# A minibinder for a peptidoglycan binding domain-containing protein

The starting design is a 71-residue minibinder that lays one helix across a largely helical face of its target, a peptidoglycan binding domain-containing protein from Enterobacteriaceae. All structures and effects on binding described here are computed, and none has been tested experimentally.

Target sequence: AVAAKMLQRWLNVFNQKGMLYPDMDTDGCIGPRTINALRVFLEKRGKDGELVMLTALNCTQGERYLALAEKREANESFVYGWVKERVGV

Starting design: QNVRGTLEKHKSGKYTLTIEFPDSGRTKSFTGDKSRIRLAFLLVQVEMMDDPSANYKPFTYDDFKEEVVNN

Along the binder helix, L39, L42, L43 and V46 cover a nonpolar patch that includes target A3, L7, I30, I35 and L38, while Q45 and M49 reach target L54 and L57. At one end R38 forms a salt bridge with target E50, and at the other D50 hydrogen bonds to the backbone of target A1, V2 and A3. In the following loop, binder K57, P58 and Y61 meet target E85, R86 and E50, respectively.

Round 1. L39F+Q45Y is predicted to be about equivalent to the starting design. F39 extends the leucine's contacts to target I35 and R39, and Y45 adds hydrogen bonds to target N58 and R86, while binder M49 loses its backbone hydrogen bond to target Q61. Both rings fit without evident gain, so the start remains the running best.

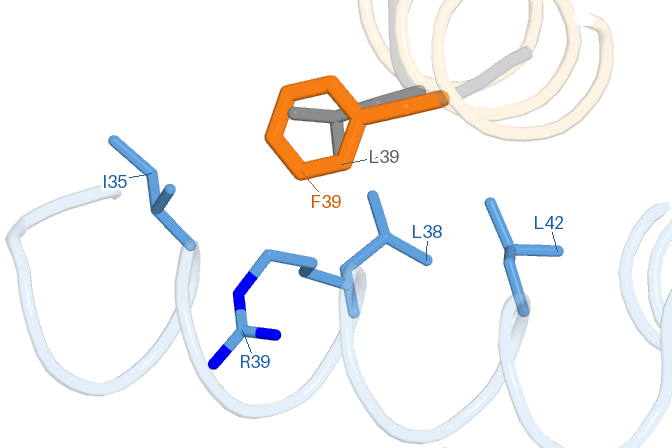
L39F, with the old side chain in gray, the new one in orange, and target I35, L38, R39 and L42 in blue. Dashes in these pictures mark polar contacts in a single prediction; the text follows the consensus of the predictions, so the two can differ.

Round 2. For R38K+L43R, the computed call is worse. The variant has no reliable placement, so only the old contacts can guide us. Lysine may reach target E50 less well, and arginine would put a charge among nonpolar target I30, I35 and L38.

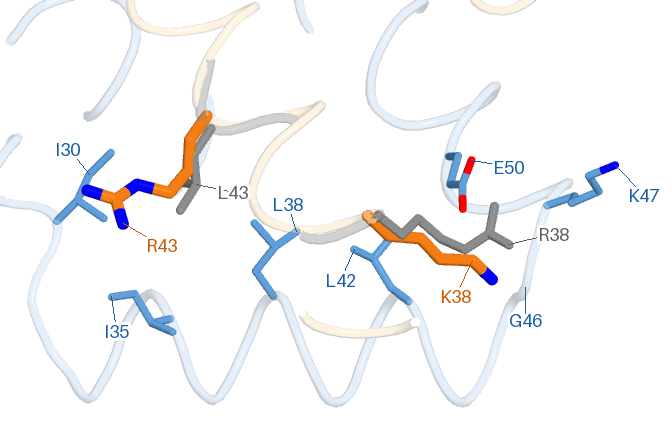
R38K+L43R near target I30, I35, L38 and E50.

Round 3. Judged against the running best, R38K+M49V confers diminished predicted binding. Its position on the target is uncertain, but a short, branched valine would probably miss methionine's contacts with target L57 and Q61. R38K recurs here and could equally be responsible.

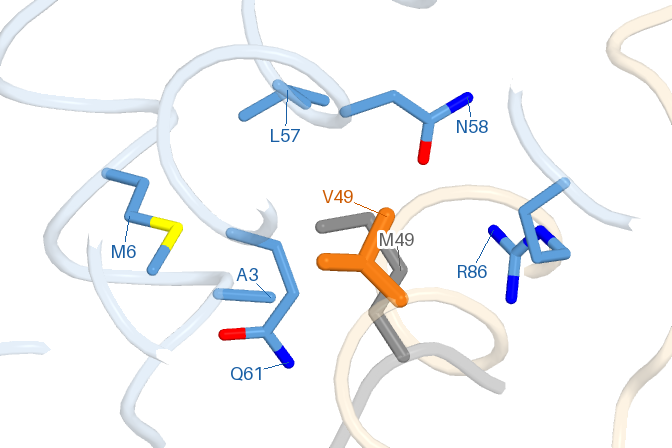
M49V beside target A3, L57 and Q61.

Round 4. The thing to know about V46R+P58R is that it greatly weakens the modeled interaction. Binder V46 sits against target A3, A4 and L7, which offer no partner for a long, charged side chain, and R58 could repel target R86. Without a dependable model of the complex, both explanations are inferences.

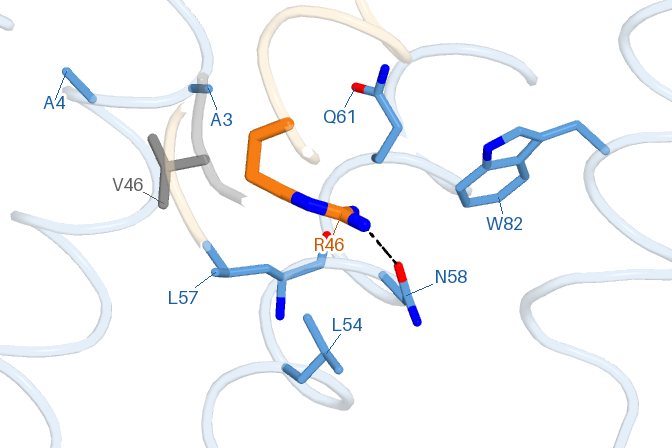
V46R with target A3, A4, L54 and L57.

Round 5. Relative to the running best, P58D+Y61R makes the predicted interaction neither clearly stronger nor weaker. The loop gives up its contacts from these positions to target R86 and E50, the binder shifts, and its R38 now touches target G46. Those loop contacts seem dispensable, but the pair is not kept.

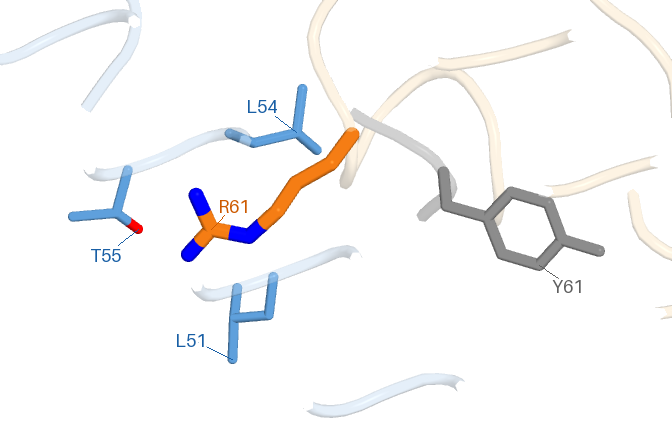
Y61R near target L51, L54 and T55, with the old binder laid onto the new pose.

Round 6. V46M+D50F comes out far worse in the prediction. No convincing arrangement emerges. Phenylalanine cannot make aspartate's side-chain hydrogen bonds to the target's N-terminal backbone, and methionine may crowd target A3, A4 and L7.

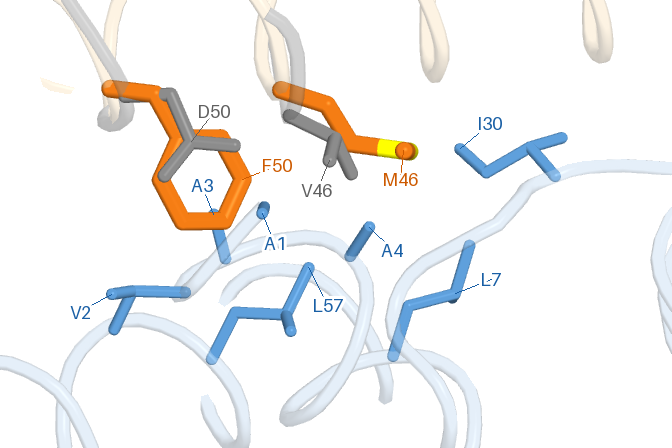
V46M+D50F laid onto the earlier design's pose, by target A1, V2, A3, A4 and L7.

Round 7. The predicted verdict on L43N+P58D is worse. The complex is poorly defined, but P58D was tolerated in round 5, which casts suspicion on L43N. A polar amide is a poor substitute for leucine against target I30, I35 and L38.

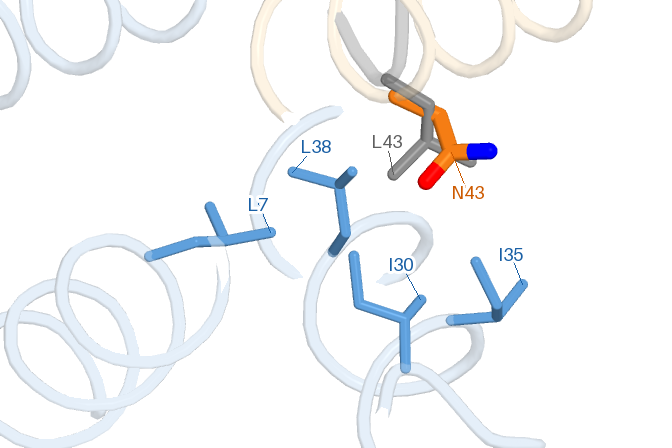
L43N among target L7, I30, I35 and L38.

Round 8. Compared with the running best, L43W+K57N is expected to bind much less well. Tryptophan may be too large for leucine's place beside target I35, and asparagine forfeits the salt bridge to target E85. The binder cannot be placed well enough to check either idea.

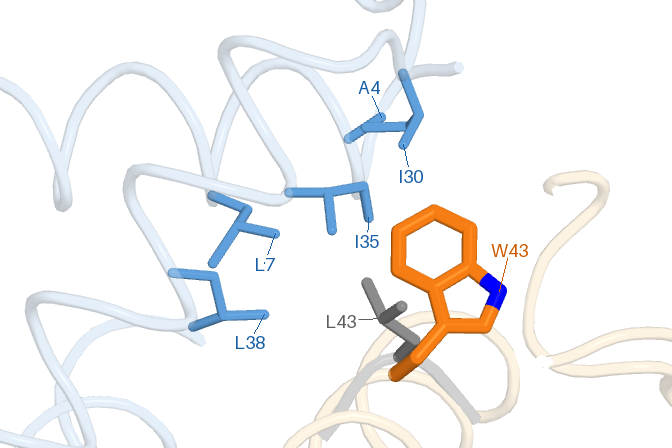
L43W with target A4, L7, I30, I35 and L38.

Round 9. L43F+F59Y leaves the modeled interaction essentially alone. F43 keeps leucine's contacts and adds target L7, while Y59, like the phenylalanine before it, only grazes target L54. Binder T60 and Y61 gain contacts with target E50, and K57 loses its packing against target E85. Position 43 apparently has room for a phenyl ring, but the running best is unchanged.

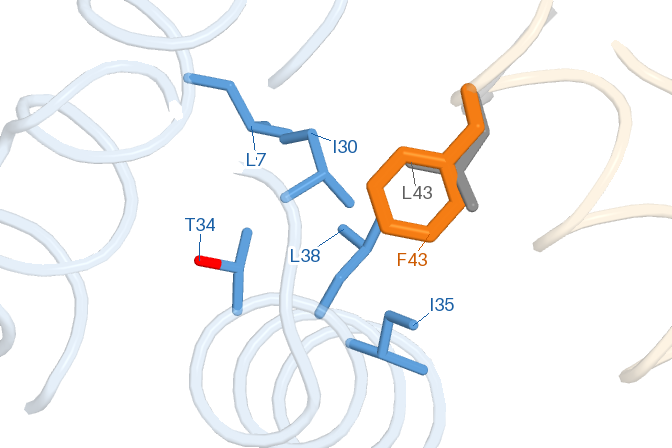
L43F beside target L7, I30, T34, I35 and L38.

Round 10. Relative to the running best, L43F+K57I makes the predicted interaction weaker. No trustworthy pose is found. Since F43 was just tolerated, the likelier cost is trading the lysine that pairs with target E85 for a nonpolar residue, though that replacement is not isolated.

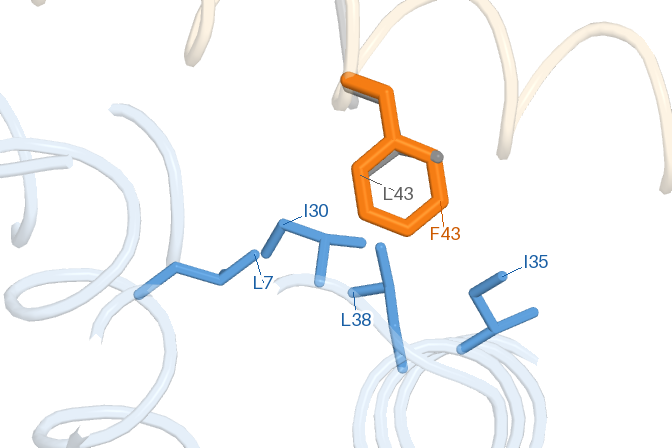
L43F against target L7, I30, I35 and L38.

Round 11. L43F+V46F is computed to be worse than the running best. The geometry is unresolved, but V46 touches target L7, as F43 did in round 9, so two rings may compete for the same space.

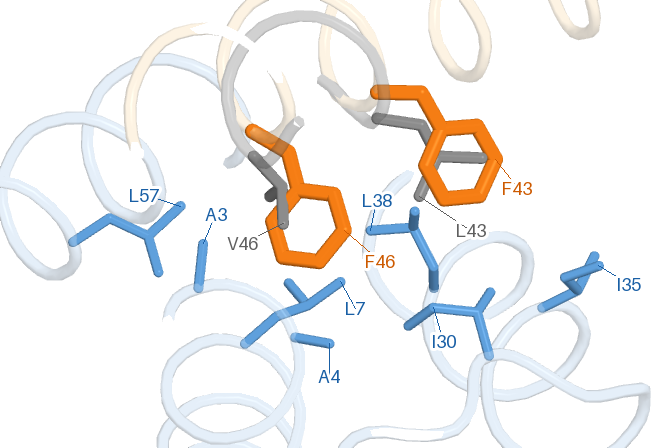
L43F+V46F with target A3, A4, L7, I30 and I35.

Round 12. For R38W+V46L, the modeled call is far worse. Tryptophan cannot form the salt bridge with target E50, and even leucine may be too long for the spot beside target A3 and A4. The variant settles into no clear binding mode.

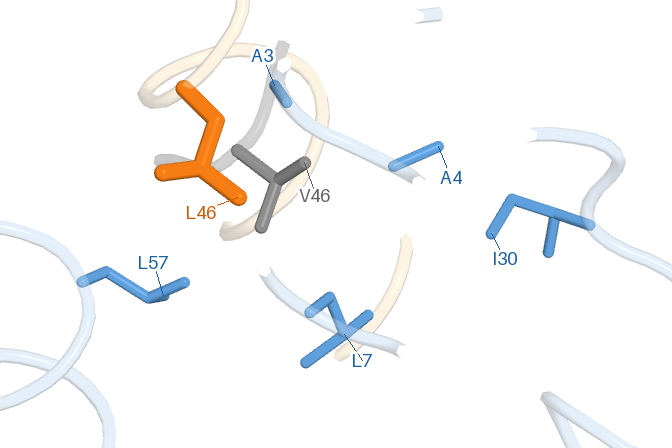
V46L near target A3, A4 and L7.

Round 13. Judged against the running best, D50P+K57E sharply diminishes predicted binding. Proline would remove the hydrogen bonds to the target's N terminus and could distort the binder helix, while E57 would face a like charge in target E85. With the placement in doubt, either or both could be at fault.

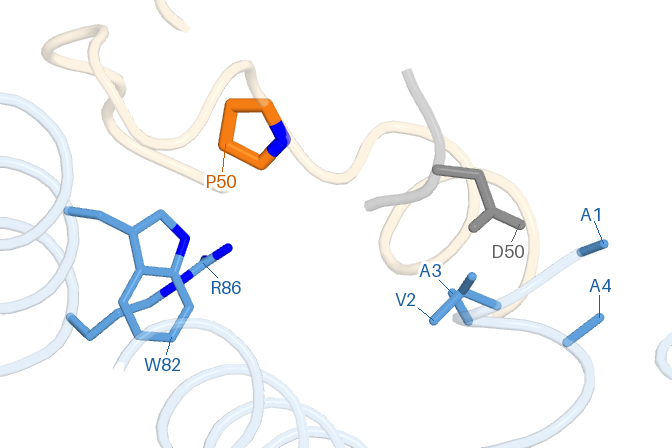
D50P laid onto the earlier design's pose, beside target A1, V2, A3 and A4.

Round 14. What M49L+D50L does is weaken the computed interaction. Again there is no firm pose. L50 has no polar side chain to offer the target backbone, and L49 may fit between target A3, L57 and Q61 less readily than flexible methionine.

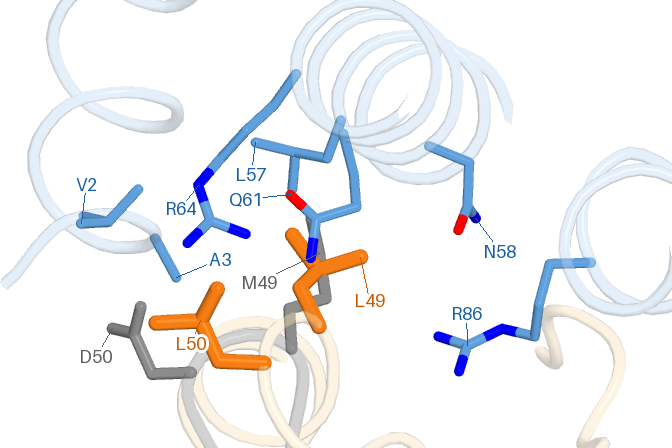
M49L+D50L with target V2, A3, L57 and Q61.

Round 15. Relative to the running best, R38V+L42T makes the expected interaction weaker. Valine cannot pair with target E50, and threonine offers less nonpolar surface to target L38 and M53. The model is too uncertain to show which loss matters.

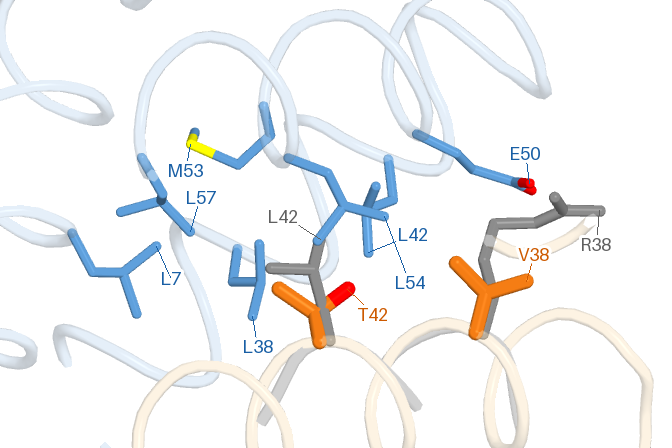
R38V+L42T near target L38, E50 and M53.

Round 16. L39F+D50M is predicted to be far worse. The binder finds no well-defined seat. F39 was accommodated in round 1, so the more plausible cause is D50M, which removes the hydrogen bonding partner for target A1, V2 and A3.

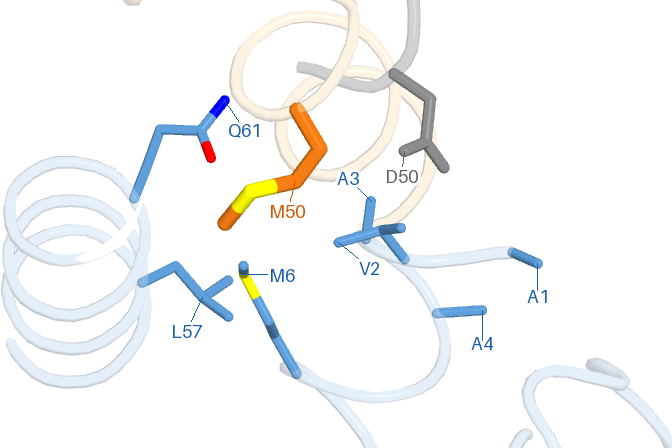
D50M beside target A1, V2, A3 and A4.

Round 17. For G32L+L42T, the computed call is far better, and it becomes the running best. Position 32, on a binder strand, makes no consistent target contact before or after, and T42 keeps target L38 but loses M53. Elsewhere, binder Q1, L39 and P52 gain contacts with target E85, R39 and F78, while D50 loses its bond to target V2. These contacts do not readily explain so large a gain. Leucine suits a strand better than glycine and may steady the fold, but neither replacement is tested alone.

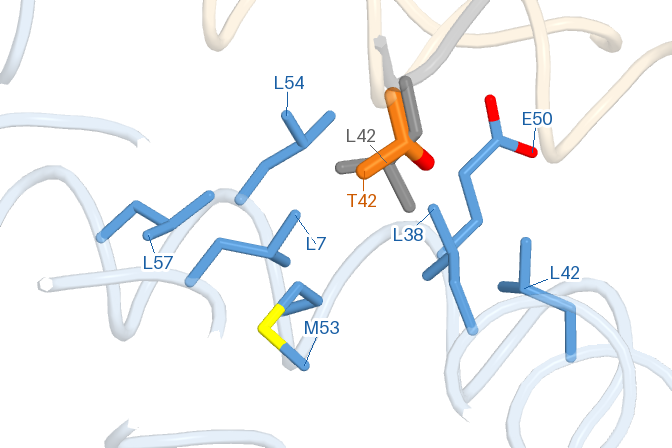
L42T with target L38, M53 and L54.

Round 18. Judged against the new running best, R36S+V46F confers greatly diminished predicted binding. Serine should relieve the repulsion between binder R36 and target R39, so the likelier trouble is the ring crowding target A3 and L7. The pose is unreliable, as with each earlier enlargement of V46.

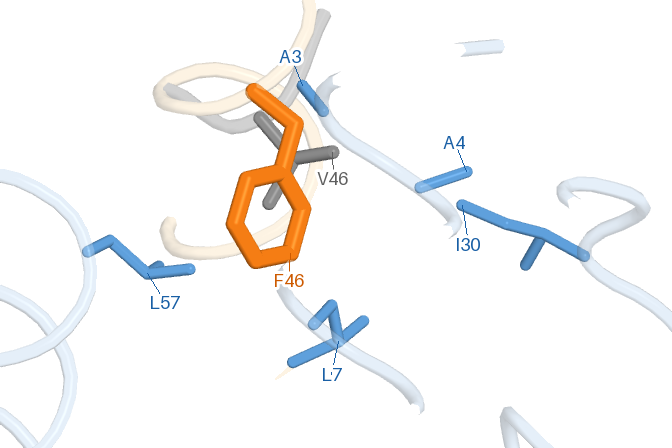
V46F among target A3, A4, L7, I30 and L57.

Round 19. The thing to know about R36N+D50N is that it strengthens the modeled interaction, and both replacements are carried forward. In its loop, N36 removes a positive charge near target R39 and only brushes that residue and target E43. N50 keeps aspartate's hydrogen bonds to the backbone of target A1 and A3. Binder F30 now lies against target I30 and I35, although L43 leaves I35 and the backbone hydrogen bonds of binder Q1 and M49 are lost. Charge relief with the helix end still anchored is a reasonable reading, but the credit belongs to the pair.

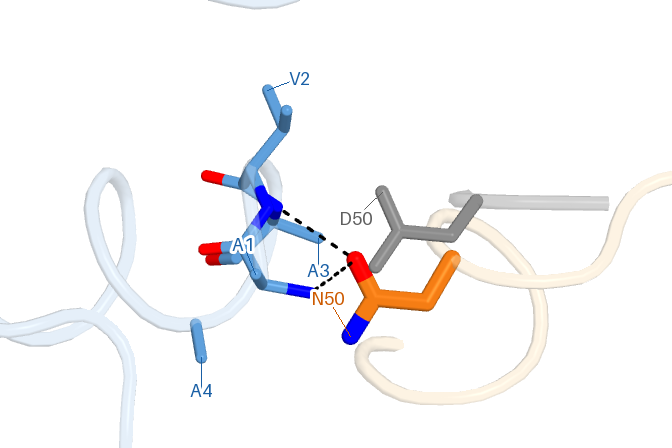
D50N beside target A1, V2, A3 and A4.

The best design overall is G32L+R36N+L42T+D50N, which has a confidently modeled interface and is predicted to bind far better than the start.

Final design: QNVRGTLEKHKSGKYTLTIEFPDSGRTKSFTLDKSNIRLAFTLVQVEMMNDPSANYKPFTYDDFKEEVVNN

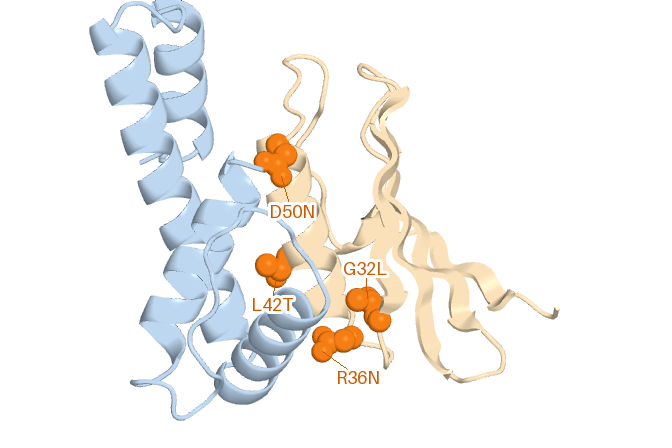
The final complex, with the target in pale blue, the binder in pale orange, and side chains that differ from the start as orange spheres.

The predictions favor a binder helix with a mostly nonpolar middle and a polar anchor at each end. At position 38 they favor arginine, paired with target E50. At position 50 they favor aspartate or asparagine, which can hydrogen bond to the target's N-terminal backbone, so the charge itself appears unnecessary. Between them, positions 39 and 43 take leucine or phenylalanine, 42 can be as small as threonine, 46 does best as valine, and methionine at 49 reaches target L57 and Q61. Off the helix, the favored design has leucine at 32 and a neutral residue at 36, near target R39.

The predictions argue against enlarging V46, making position 50 nonpolar, putting a polar residue or tryptophan at 43, and replacing R38 or K57. Because every replacement came with a partner, these preferences are inferences, best supported at positions 38, 46 and 50, where the pattern recurs most consistently.